# Designing an antibody Fv against a glutathione S-transferase N-terminal domain

This site posed a mixed chemical problem: an exposed proline and tryptophan offered nonpolar surface, but around them lay charged side chains and loop backbone, both costly to bury without polar partners. The target was a glutathione S-transferase N-terminal domain-containing protein from Verrucomicrobiota.

Target sequence: MKERPILYIKAGCPWCQEAQTFFNQHGVDVDILDVNRDKSAMNRMVEISGQTKTPTFEFRDFIVADFDTDEFMAELDEFPEIRIQLGIGDDED

Starting Fv: VH: EVQLVQSGAEVKKPGESLKISCKGSGYTFTDYNIGWVRQMPGKGLEWMGMINPDKSRTYYSEKFKVQVTISADKSISTAYLQWSSLKASDTAMYYCAREDDDGDYESWYWGQGTLVTVSS VL: DIVMTQTPLSLSVTPGQPASISCRSSQSLVDFNGISVLHWYLQKPGQSPQLLIYEVSNRASGVPDRFSGSGSGTDFTLKISRVEAEDVGVYYCMQSLESPPTFGQGTKVEIK

Co-folded model of the target and the binder:
């Protein structure tokens, strides 16, 4: 069973770059899928989010679509158990 | 068919404000980003920034970050590029482009360009 | 930002002769899938840029087969096997691996 979060991206997407930097800074190891190069990844992203926009984050039942870092943290703050599982501490620098 | 239709040419003086437009049709406007590209007279292409029109979330190249404002009105499928105070160095052709598509490659659909002339 | 460098900046070509344009990037354009994210555009006089070649070597729809692209990593080439009058304009390479996307300076192709 795969326990790593999945980050759905498109090449050249600046918010995807910001998301990757953010997860790296917080020690969150994500699996990256390029939805324009992997049709099954595009289909999965649309299934879980209802849209084709990136970045989209999937971890278990926690889904955040079409986000920047502030929007991601706003969603994550509603799910403290997920935040703990990702290892994102109270110091969000 | 996908079309991006830009507002007409502008002749302005330094210090004046300006807002030019880019209207998208033939697709769901909020599903794609709109980017802006500058071409100074006799020069090459420079990407300025883009907007996610669904969320009004912008991204700017560092060169243009404080020089222009990118915005959109999704109710009329229109993106904007705006200056609060034009300089003569803003004289250029400005293109909008729809970035990203459903295909396997990153092709842009380009507007026809808006020539902005700023002369003292 | 990734710097894109084109050579030459200007070409004057006898009709029917080949032309070759070089593009070099300041860093590798290879994505995590092993694809070089490098494109070629043509801007004909008075027109918007139009896509010729995407991802190094794939011709866009409607582009004649006299246009071909090659290269990988940091070094890329656009070739026109037989230049025609309709090929006049400025050719740009563009990377879209990273934001901001960046263009080469352009290569102006003229008929002599």
């Amino acid at each position: 069973m795969k326990e790593r979060p999945i980050l759905y991206i498109k090449a050249g997407c600046p918010w995807c770059q910001e998301a990757q930097t953010f997860f790296n800074q917080h020690g969150v190891d994500v699996d990256i899928l390029d939805v324009n190069r992997d049709k099954s990844a595009m289909n999965r992203m649309v299934e879980i989010s209802g849209q084709t926009k990136t970045p989209t984050f999937e971890f278990r039942d926690f889904i955040v679509a079409d986000f920047d870092t502030d929007e991601f943290m706003a969603e994550l703050d509603e799910f403290p158990e997920i935040r703990i599982q990702l290892g994102i501490g109270d110091d969000e620098d | 068919e996908v079309q991006l239709v830009q507002s007409g040419a502008e002749v302005k003086k330094p210090g004046e404000s300006l807002k030019i437009s880019c209207k998208g049709s033939g697709y769901t406007f909020t599903d794609y980003n709109i980017g802006w590209v500058r071409q100074m007279p006799g020069k090459g292409l420079e990407w300025m920034g883009m907007i996610n029109p669904d969320k009004s979330r912008t991204y700017y190249s560092e060169k243009f970050k404080v020089q222009v404002t990118i915005s959109a009105d999704k109710s009329i499928s229109t993106a904007y590029l705006q200056w609060s105070s034009l300089k003569a160095s803003d004289t250029a052709m400005y293109y909008c482009a729809r970035e990203d598509d459903d295909g396997d490659y990153e092709s842009w659909y380009w507007g026809q360009g808006t020539l902005v002339t700023v002369s003292s | 930002d990734i710097v894109m460098t084109q050579t030459p900046l200007s070409l004057s070509v006898t009709p029917g002769q080949p032309a070759s344009i070089s593009c070099r990037s300041s860093q590798s354009l290879v994505d995590f899938n092993g694809i070089s994210v490098l494109h070629w555009y043509l801007q004909k006089p008075g027109q918007s840029p139009q896509l010729l070649i995407y991802e190094v070597s794939n011709r866009a729809s409607g582009v004649p087969d006299r246009f071909s692209g090659s290269g990988s990593g940091t070094d890329f080439t656009l070739k026109i096997s037989r230049v025609e009058a309709e090929d006049v304009g400025v050719y740009y390479c563009m990377q879209s691996l990273e934001s901001p996307p960046t263009f080469g300076q352009g290569t102006k192709v003229e008929i002599k």

All structures and binding effects were computed, so experiments might show otherwise. Binder residues are marked HC (heavy chain) or LC (light chain) and numbered sequentially along each chain; unmarked residues belong to the target. The baseline means the best design so far.

## 1. HC 106 and LC 35

The first mutant had threonine in place of HC Glu106, which lacked a steady contact, and valine in place of LC Ile35, which lay against Arg37. The predicted hold was neither tighter nor looser, so the start remained the baseline. Valine still reached Arg37, suggesting that the extra carbon mattered little.

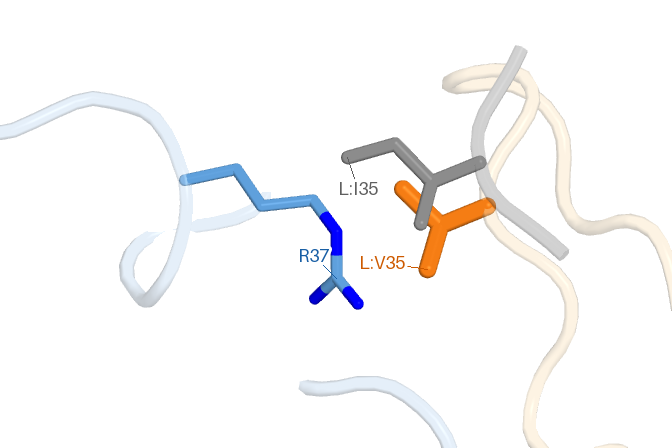
Valine in place of LC Ile35 beside Arg37, with the old side chain gray, the new orange and the target blue. Each close-up shows one of several predicted models, with close polar atoms joined by dashes; the description keeps to bonds found in a majority of the models.

## 2. HC 32, 52, 101 and 106

Tryptophan went in place of HC Asn52, which touched Trp15 and hydrogen-bonded to Lys53 and Asp66. Glutamate, serine and phenylalanine replaced the peripheral HC Tyr32, HC Asp101 and HC Glu106, respectively. This mutant was a weaker predicted binder than the baseline. Tryptophan met the same three neighbors without hydrogen bonds, perhaps a poor exchange at a polar spot.

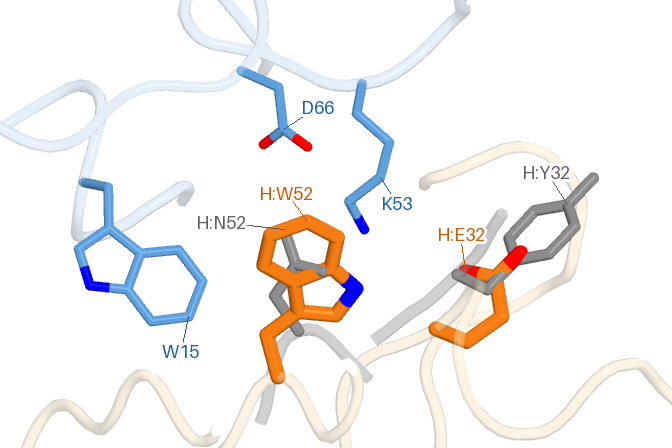
Tryptophan at HC 52 and glutamate at HC 32, with Trp15, Lys53 and Asp66.

## 3. HC 30 and 33

Valine stood in place of HC Thr30, whose backbone bonded to Lys53, and serine in place of HC Asn33, which grazed Trp15 and Lys53. The prediction was sharply reduced binding. The backbone bond vanished, as did hydrogen bonds from HC Asn52 to Lys53 and Asp66 and from LC Ser96 to Gly12, suggesting a wider shift.

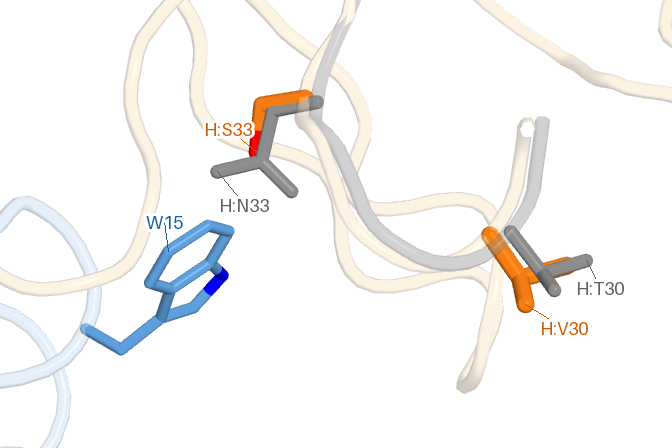
Serine at HC 33 and valine at HC 30, with Trp15 and the old binder overlaid on the new pose.

## 4. HC 57 and LC 99

Lysine went in place of HC Arg57, which lay against Trp15, Phe67 and Asp68 and formed salt bridges with Asp66 and Glu71. Methionine replaced LC Ser99, which contacted Gly12, Pro14 and Gln17. What these changes did was greatly reduce predicted binding. No reliable pose emerged to explain why, although the positive charge had been preserved.

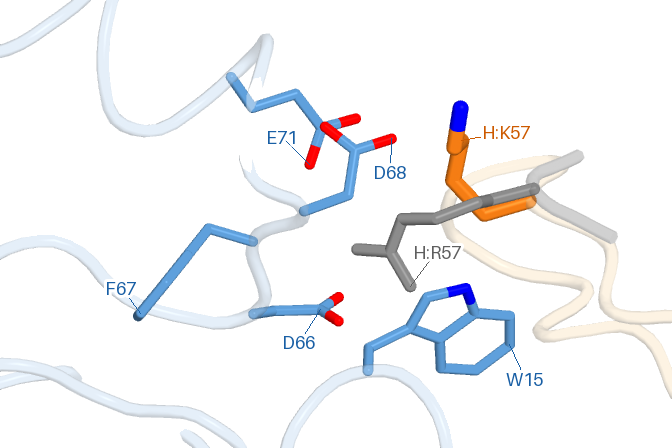
Lysine at HC 57, overlaid on the earlier pose, with Trp15, Asp66 and Glu71.

## 5. LC 32 and 33

Isoleucine stood in place of LC Phe32, which covered the target's Ile9, Ile32 and Asp34, and glutamate in place of LC Asn33, beside Arg37. The pair outperformed the baseline in prediction and was carried forward. Isoleucine kept the Asp34 contact, glutamate rested against Arg37, and HC Asp101 gained a salt bridge to Lys10. Better charge matching may have helped, but neither change was tested alone.

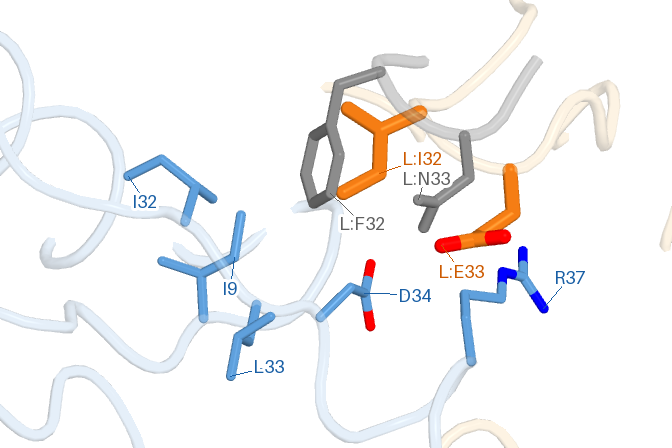
Isoleucine at LC 32 and glutamate at LC 33, with the target's Ile9, Ile32, Asp34 and Arg37.

## 6. HC 31 and 57, LC 35 and 96

This mutant put isoleucine in place of the salt-bridging HC Arg57 and serine in place of LC Ile35, against Arg37. Glutamate replaced HC Asp31 and tyrosine replaced LC Ser96, both marginal contacts. The predicted hold was far looser. The pose was uncertain, but isoleucine could not have supplied arginine's salt bridges.

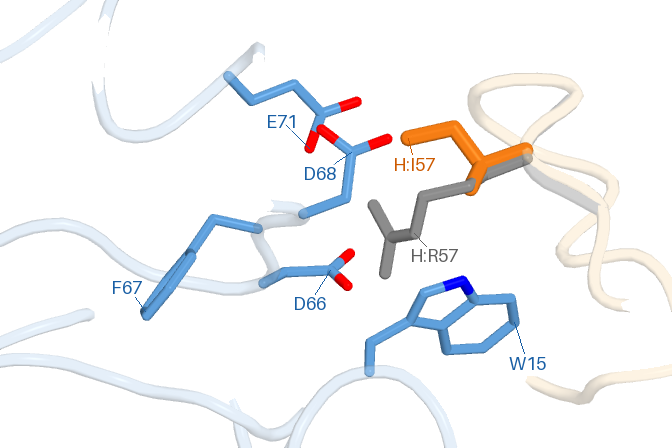
Isoleucine at HC 57, overlaid on the earlier pose, with Trp15, Asp66 and Glu71.

## 7. HC 57 and LC 99

Leucine went in place of HC Arg57, partner of Asp66 and Glu71, and glutamine in place of LC Ser99, beside Pro14. The result was a much weaker predicted binder, without a dependable pose. A hydrocarbon probably suited the two carboxylates poorly, though glutamine may have contributed.

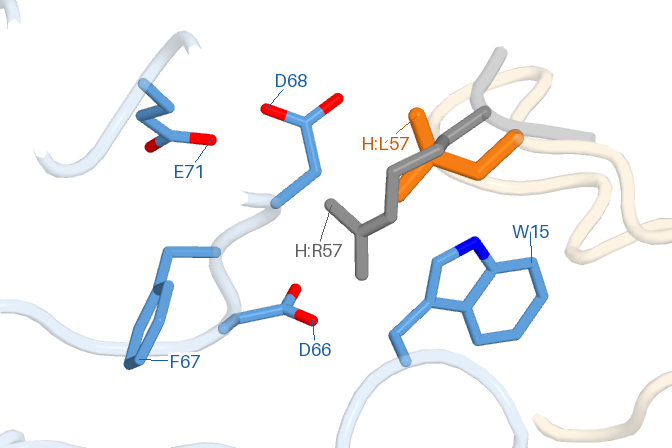
Leucine at HC 57, with Trp15, Asp66 and Glu71.

## 8. LC 97 and 98

Tryptophan stood in place of LC Leu97, whose backbone bonded to Gly12, and glutamine in place of LC Glu98, which skimmed Gly12 and Gln17. Predicted binding was essentially unchanged. Tryptophan reached Ala11 and glutamine hydrogen-bonded to Gln17, without evident benefit. The Gly12 bond survived, presumably because it used only backbone atoms.

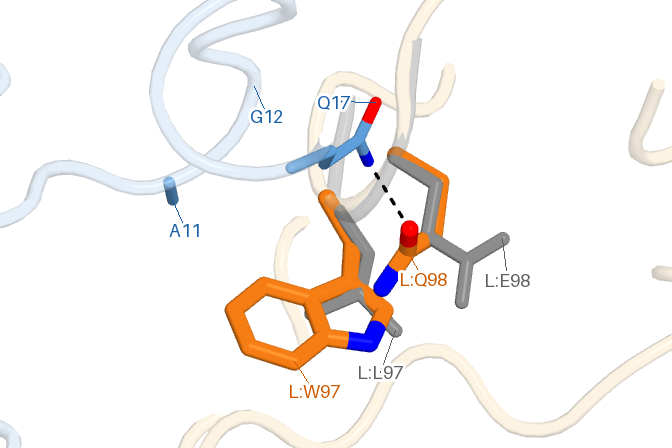
Tryptophan at LC 97 and glutamine at LC 98, with Ala11, Gly12 and Gln17.

## 9. HC 31 and 102

Glycine went in place of HC Asp31, which grazed Lys53, and phenylalanine in place of HC Asp102, which had no steady partner. Together they left predicted binding about as it was. Glycine's backbone bonded to Lys53 and phenylalanine covered Lys10 and Gly12 through Pro14, while HC Asn52 left Trp15. Gains and losses may have cancelled.

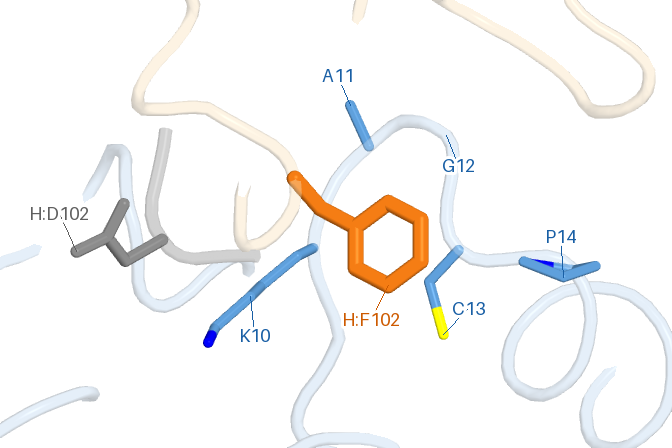
Phenylalanine at HC 102, with Lys10 through Pro14 and the old binder overlaid on the new pose.

## 10. HC 55, 57 and 101, LC 99

Histidine stood in place of HC Lys55 and lysine in place of HC Arg57, both partners of Asp66 and Glu71. Tyrosine replaced HC Asp101, paired with Lys10, and asparagine replaced LC Ser99, beside Pro14. In prediction, the set fell far below the baseline. The new lysine kept arginine's salt bridges, but those from HC 55 and HC 101 disappeared, along with the bond from LC Leu97 to Gly12. These losses plausibly outweighed the added packing from tyrosine and asparagine.

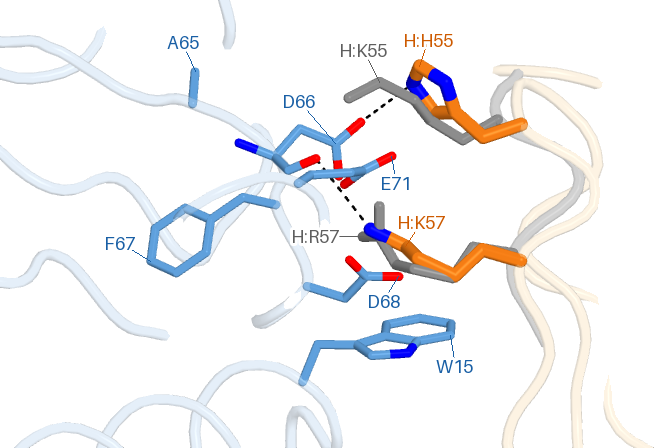
Lysine at HC 57 and histidine at HC 55, with Trp15, Asp66 and Glu71.

## 11. HC 58 and 103, LC 97 and 99

Alanine went in place of HC Thr58, which brushed Trp15, and of LC Leu97 and LC Ser99, both bonded to Gly12. Leucine replaced HC Gly103, near Asn36. The modelled hold was about the same. The new leucine met Asn36 and Arg37. The LC alanines kept their backbone bonds, and serine's lost bond to Gly12 seemed dispensable.

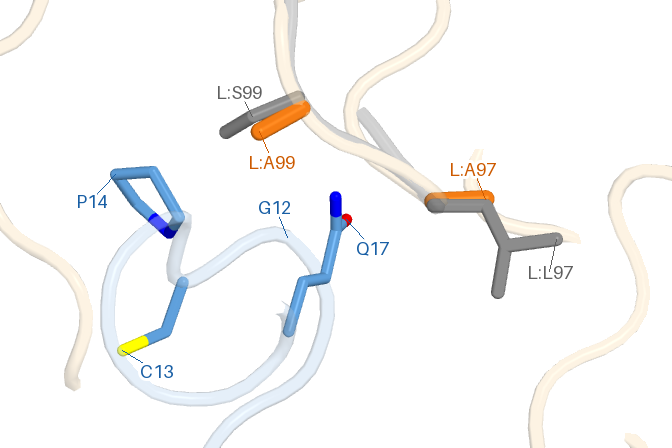
Alanines at LC 97 and LC 99, with Gly12, Pro14 and Gln17.

## 12. HC 33 and LC 31

Glutamate stood in place of HC Asn33, which grazed Trp15, and tyrosine in place of LC Asp31, which paired with Arg37 but sat near the like-charged Asp34. This mutant was predicted to bind about as well as the baseline. Glutamate settled against Trp15, and tyrosine touched Ala11 and hydrogen-bonded to Asp34. Losing the salt bridge may have offset the relief from repulsion.

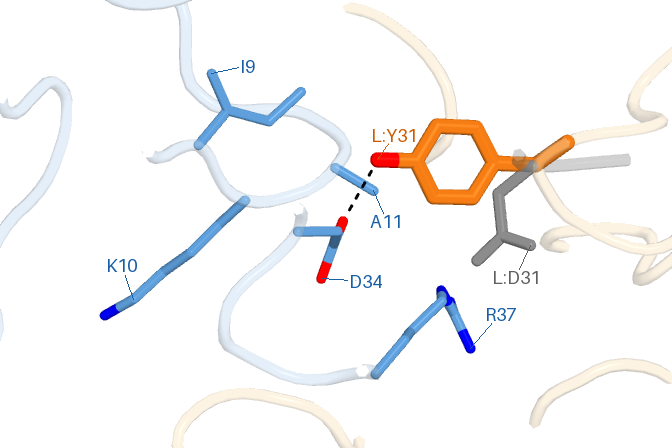
Tyrosine at LC 31, with Ala11, Asp34 and Arg37.

## 13. HC 33 and 105, LC 97 and 99

Histidine went in place of HC Asn33 and phenylalanine in place of HC Tyr105, which had scarcely reached Trp15 and Arg37, respectively. Alanines again replaced LC Leu97 and LC Ser99, beside Gly12. The prediction was enhanced binding, and this mutant became the baseline.

Histidine lay against Trp15, phenylalanine made no steady contact, and the alanines retained their backbone bonds. Packing between the histidine and tryptophan rings was a plausible reason, since the alanines had brought no gain in mutant 11, but no mutant isolated it.

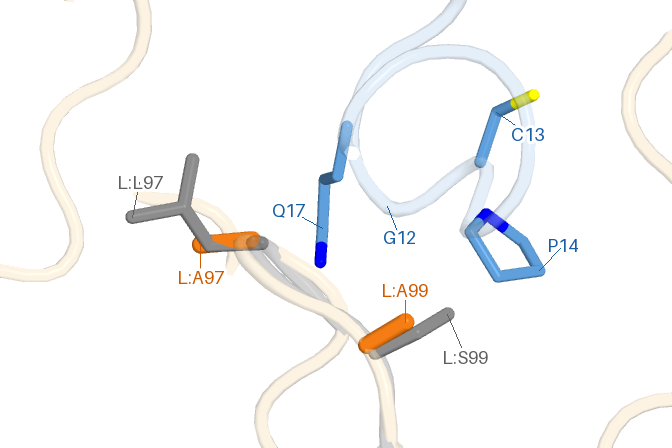
Alanines at LC 97 and LC 99, beside Gly12, Cys13, Pro14 and Gln17.

## 14. HC 32, 52 and 59, LC 99

Proline stood in place of LC Ala99, whose backbone bonded to Gln17, and serine in place of HC Asn52, bonded to Asp66. Aspartate replaced HC Tyr59, which covered Pro14 and Trp15, and phenylalanine replaced HC Tyr32, near Lys53. These changes greatly reduced predicted binding. Both bonds disappeared, as did the one from LC Ala97 to Gly12. Proline may have distorted the loop, while aspartate brought charge against nonpolar rings.

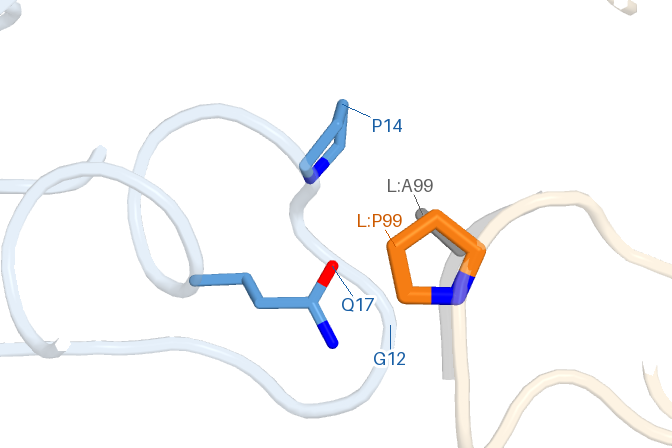
Proline at LC 99, with Gly12, Pro14 and Gln17.

## 15. HC 104 and LC 101

Proline went in place of HC Asp104 and serine in place of LC Pro101; neither original steadily touched the target. The pair underperformed the baseline in prediction. The new proline only skimmed Asn36 and Arg37, and LC Ala97 lost its Gly12 bond, perhaps because LC Pro101 had braced that loop.

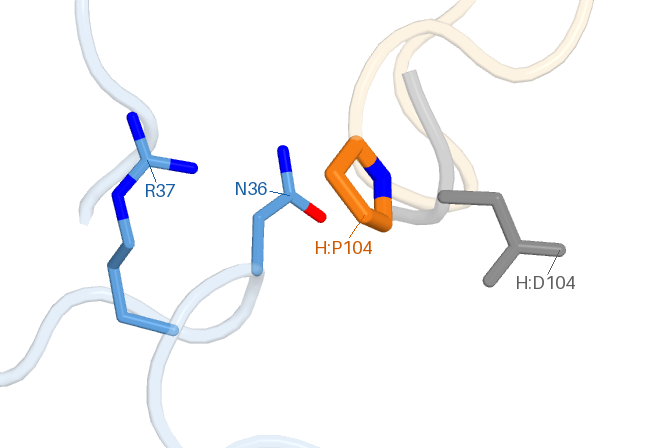
Proline at HC 104, with Asn36 and Arg37.

## 16. LC 37 and 98

Leucine stood in place of both LC Val37, which grazed Arg37, and LC Glu98, near Gly12 and Gln17. The predicted hold was looser. LC Leu37 reached Ala11, LC Ile32 left Asp34, and LC Ala97 bonded to Gln17 instead of Gly12. Added bulk may have displaced the loops.

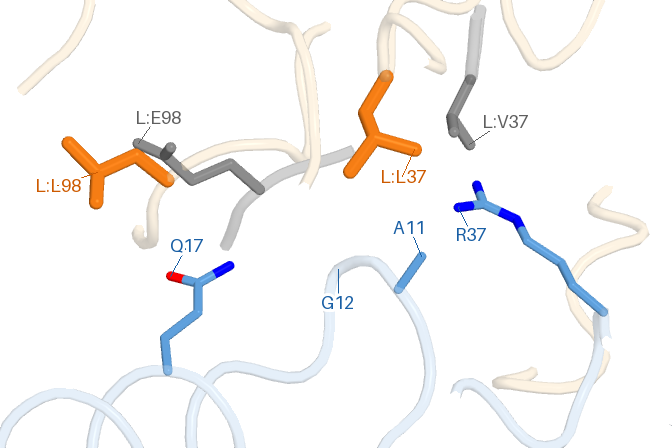
Leucines at LC 37 and LC 98, with Ala11, Gly12, Gln17 and Arg37.

## 17. HC 57 and LC 55

Phenylalanine went in place of HC Arg57, paired with Asp66 and Glu71, and glutamine in place of LC Glu55, paired with Arg37. This mutant was a far weaker predicted binder. No trustworthy pose emerged, but removing charge partners on both flanks was a likely cause.

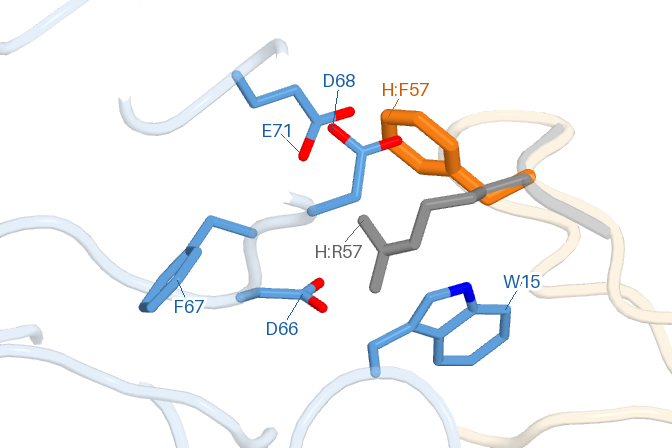
Phenylalanine at HC 57, overlaid on the earlier pose, with Trp15, Asp66 and Glu71.

## 18. HC 104 and LC 98

Proline in place of HC Asp104, which lacked steady contacts, was combined with leucine in place of LC Glu98, near Gly12 and Gln17. Predicted binding hardly moved, and the baseline stood. Both positions stayed peripheral, while HC Asp102 gained a salt bridge to Lys10. This pointed to LC Ser101 and LC Leu37 as the likelier liabilities in mutants 15 and 16.

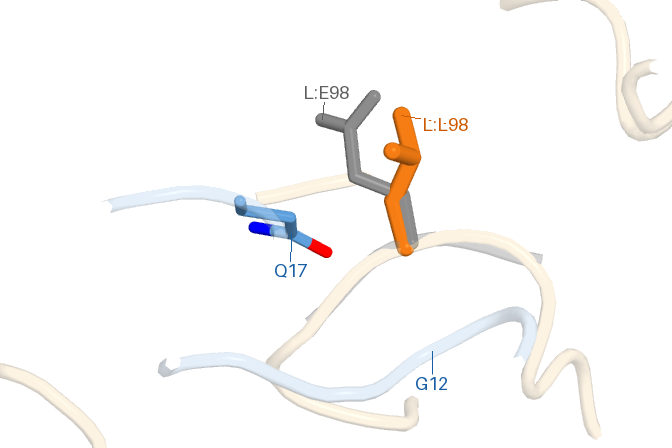
Leucine at LC 98, with Gly12 and Gln17.

## What the target wanted

Mutant 13 was the best design, with a confidently modelled interface and far better predicted binding than the start. It carried HC His33, HC Phe105, LC Ile32, LC Glu33, LC Ala97 and LC Ala99.

Final Fv: VH: EVQLVQSGAEVKKPGESLKISCKGSGYTFTDYHIGWVRQMPGKGLEWMGMINPDKSRTYYSEKFKVQVTISADKSISTAYLQWSSLKASDTAMYYCAREDDDGDFESWYWGQGTLVTVSS VL: DIVMTQTPLSLSVTPGQPASISCRSSQSLVDIEGISVLHWYLQKPGQSPQLLIYEVSNRASGVPDRFSGSGSGTDFTLKISRVEAEDVGVYYCMQSAEAPPTFGQGTKVEIK

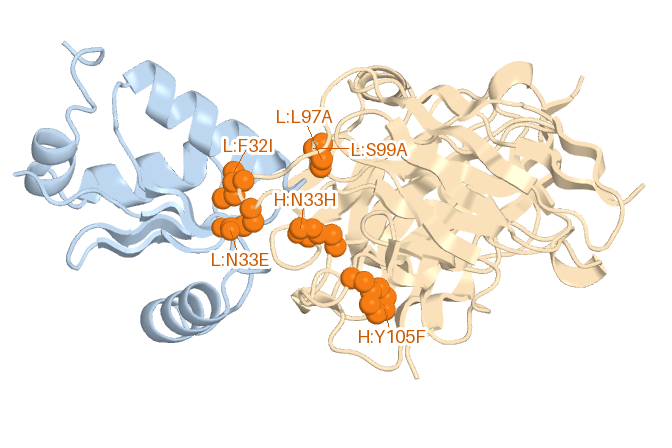
The final complex, target pale blue and binder pale orange, with side chains that differ from the start as orange spheres.

The predictions favored rings and nonpolar surface around Pro14 and Trp15, supplied by HC His33, HC Met50 and HC Tyr59, with HC Asn52 hydrogen-bonding nearby. They also favored complementary charges: HC Lys55 and HC Arg57 toward Asp66 and Glu71, HC Asp101 toward Lys10, and LC Glu33 and LC Glu55 near Arg37. At LC 97 and LC 99, alanine sufficed, with the backbone bonding to Gly12 and Gln17.

They argued against replacing HC Arg57, since every mutant lacking it fared far worse, although each carried other changes too. They likewise disfavored sets that replaced HC Asn52 or left Gly12 without an LC backbone partner, so LC Val37 and LC Pro101 appeared worth keeping. Extra packing at the rim seldom helped, and did not make up for losing these polar anchors.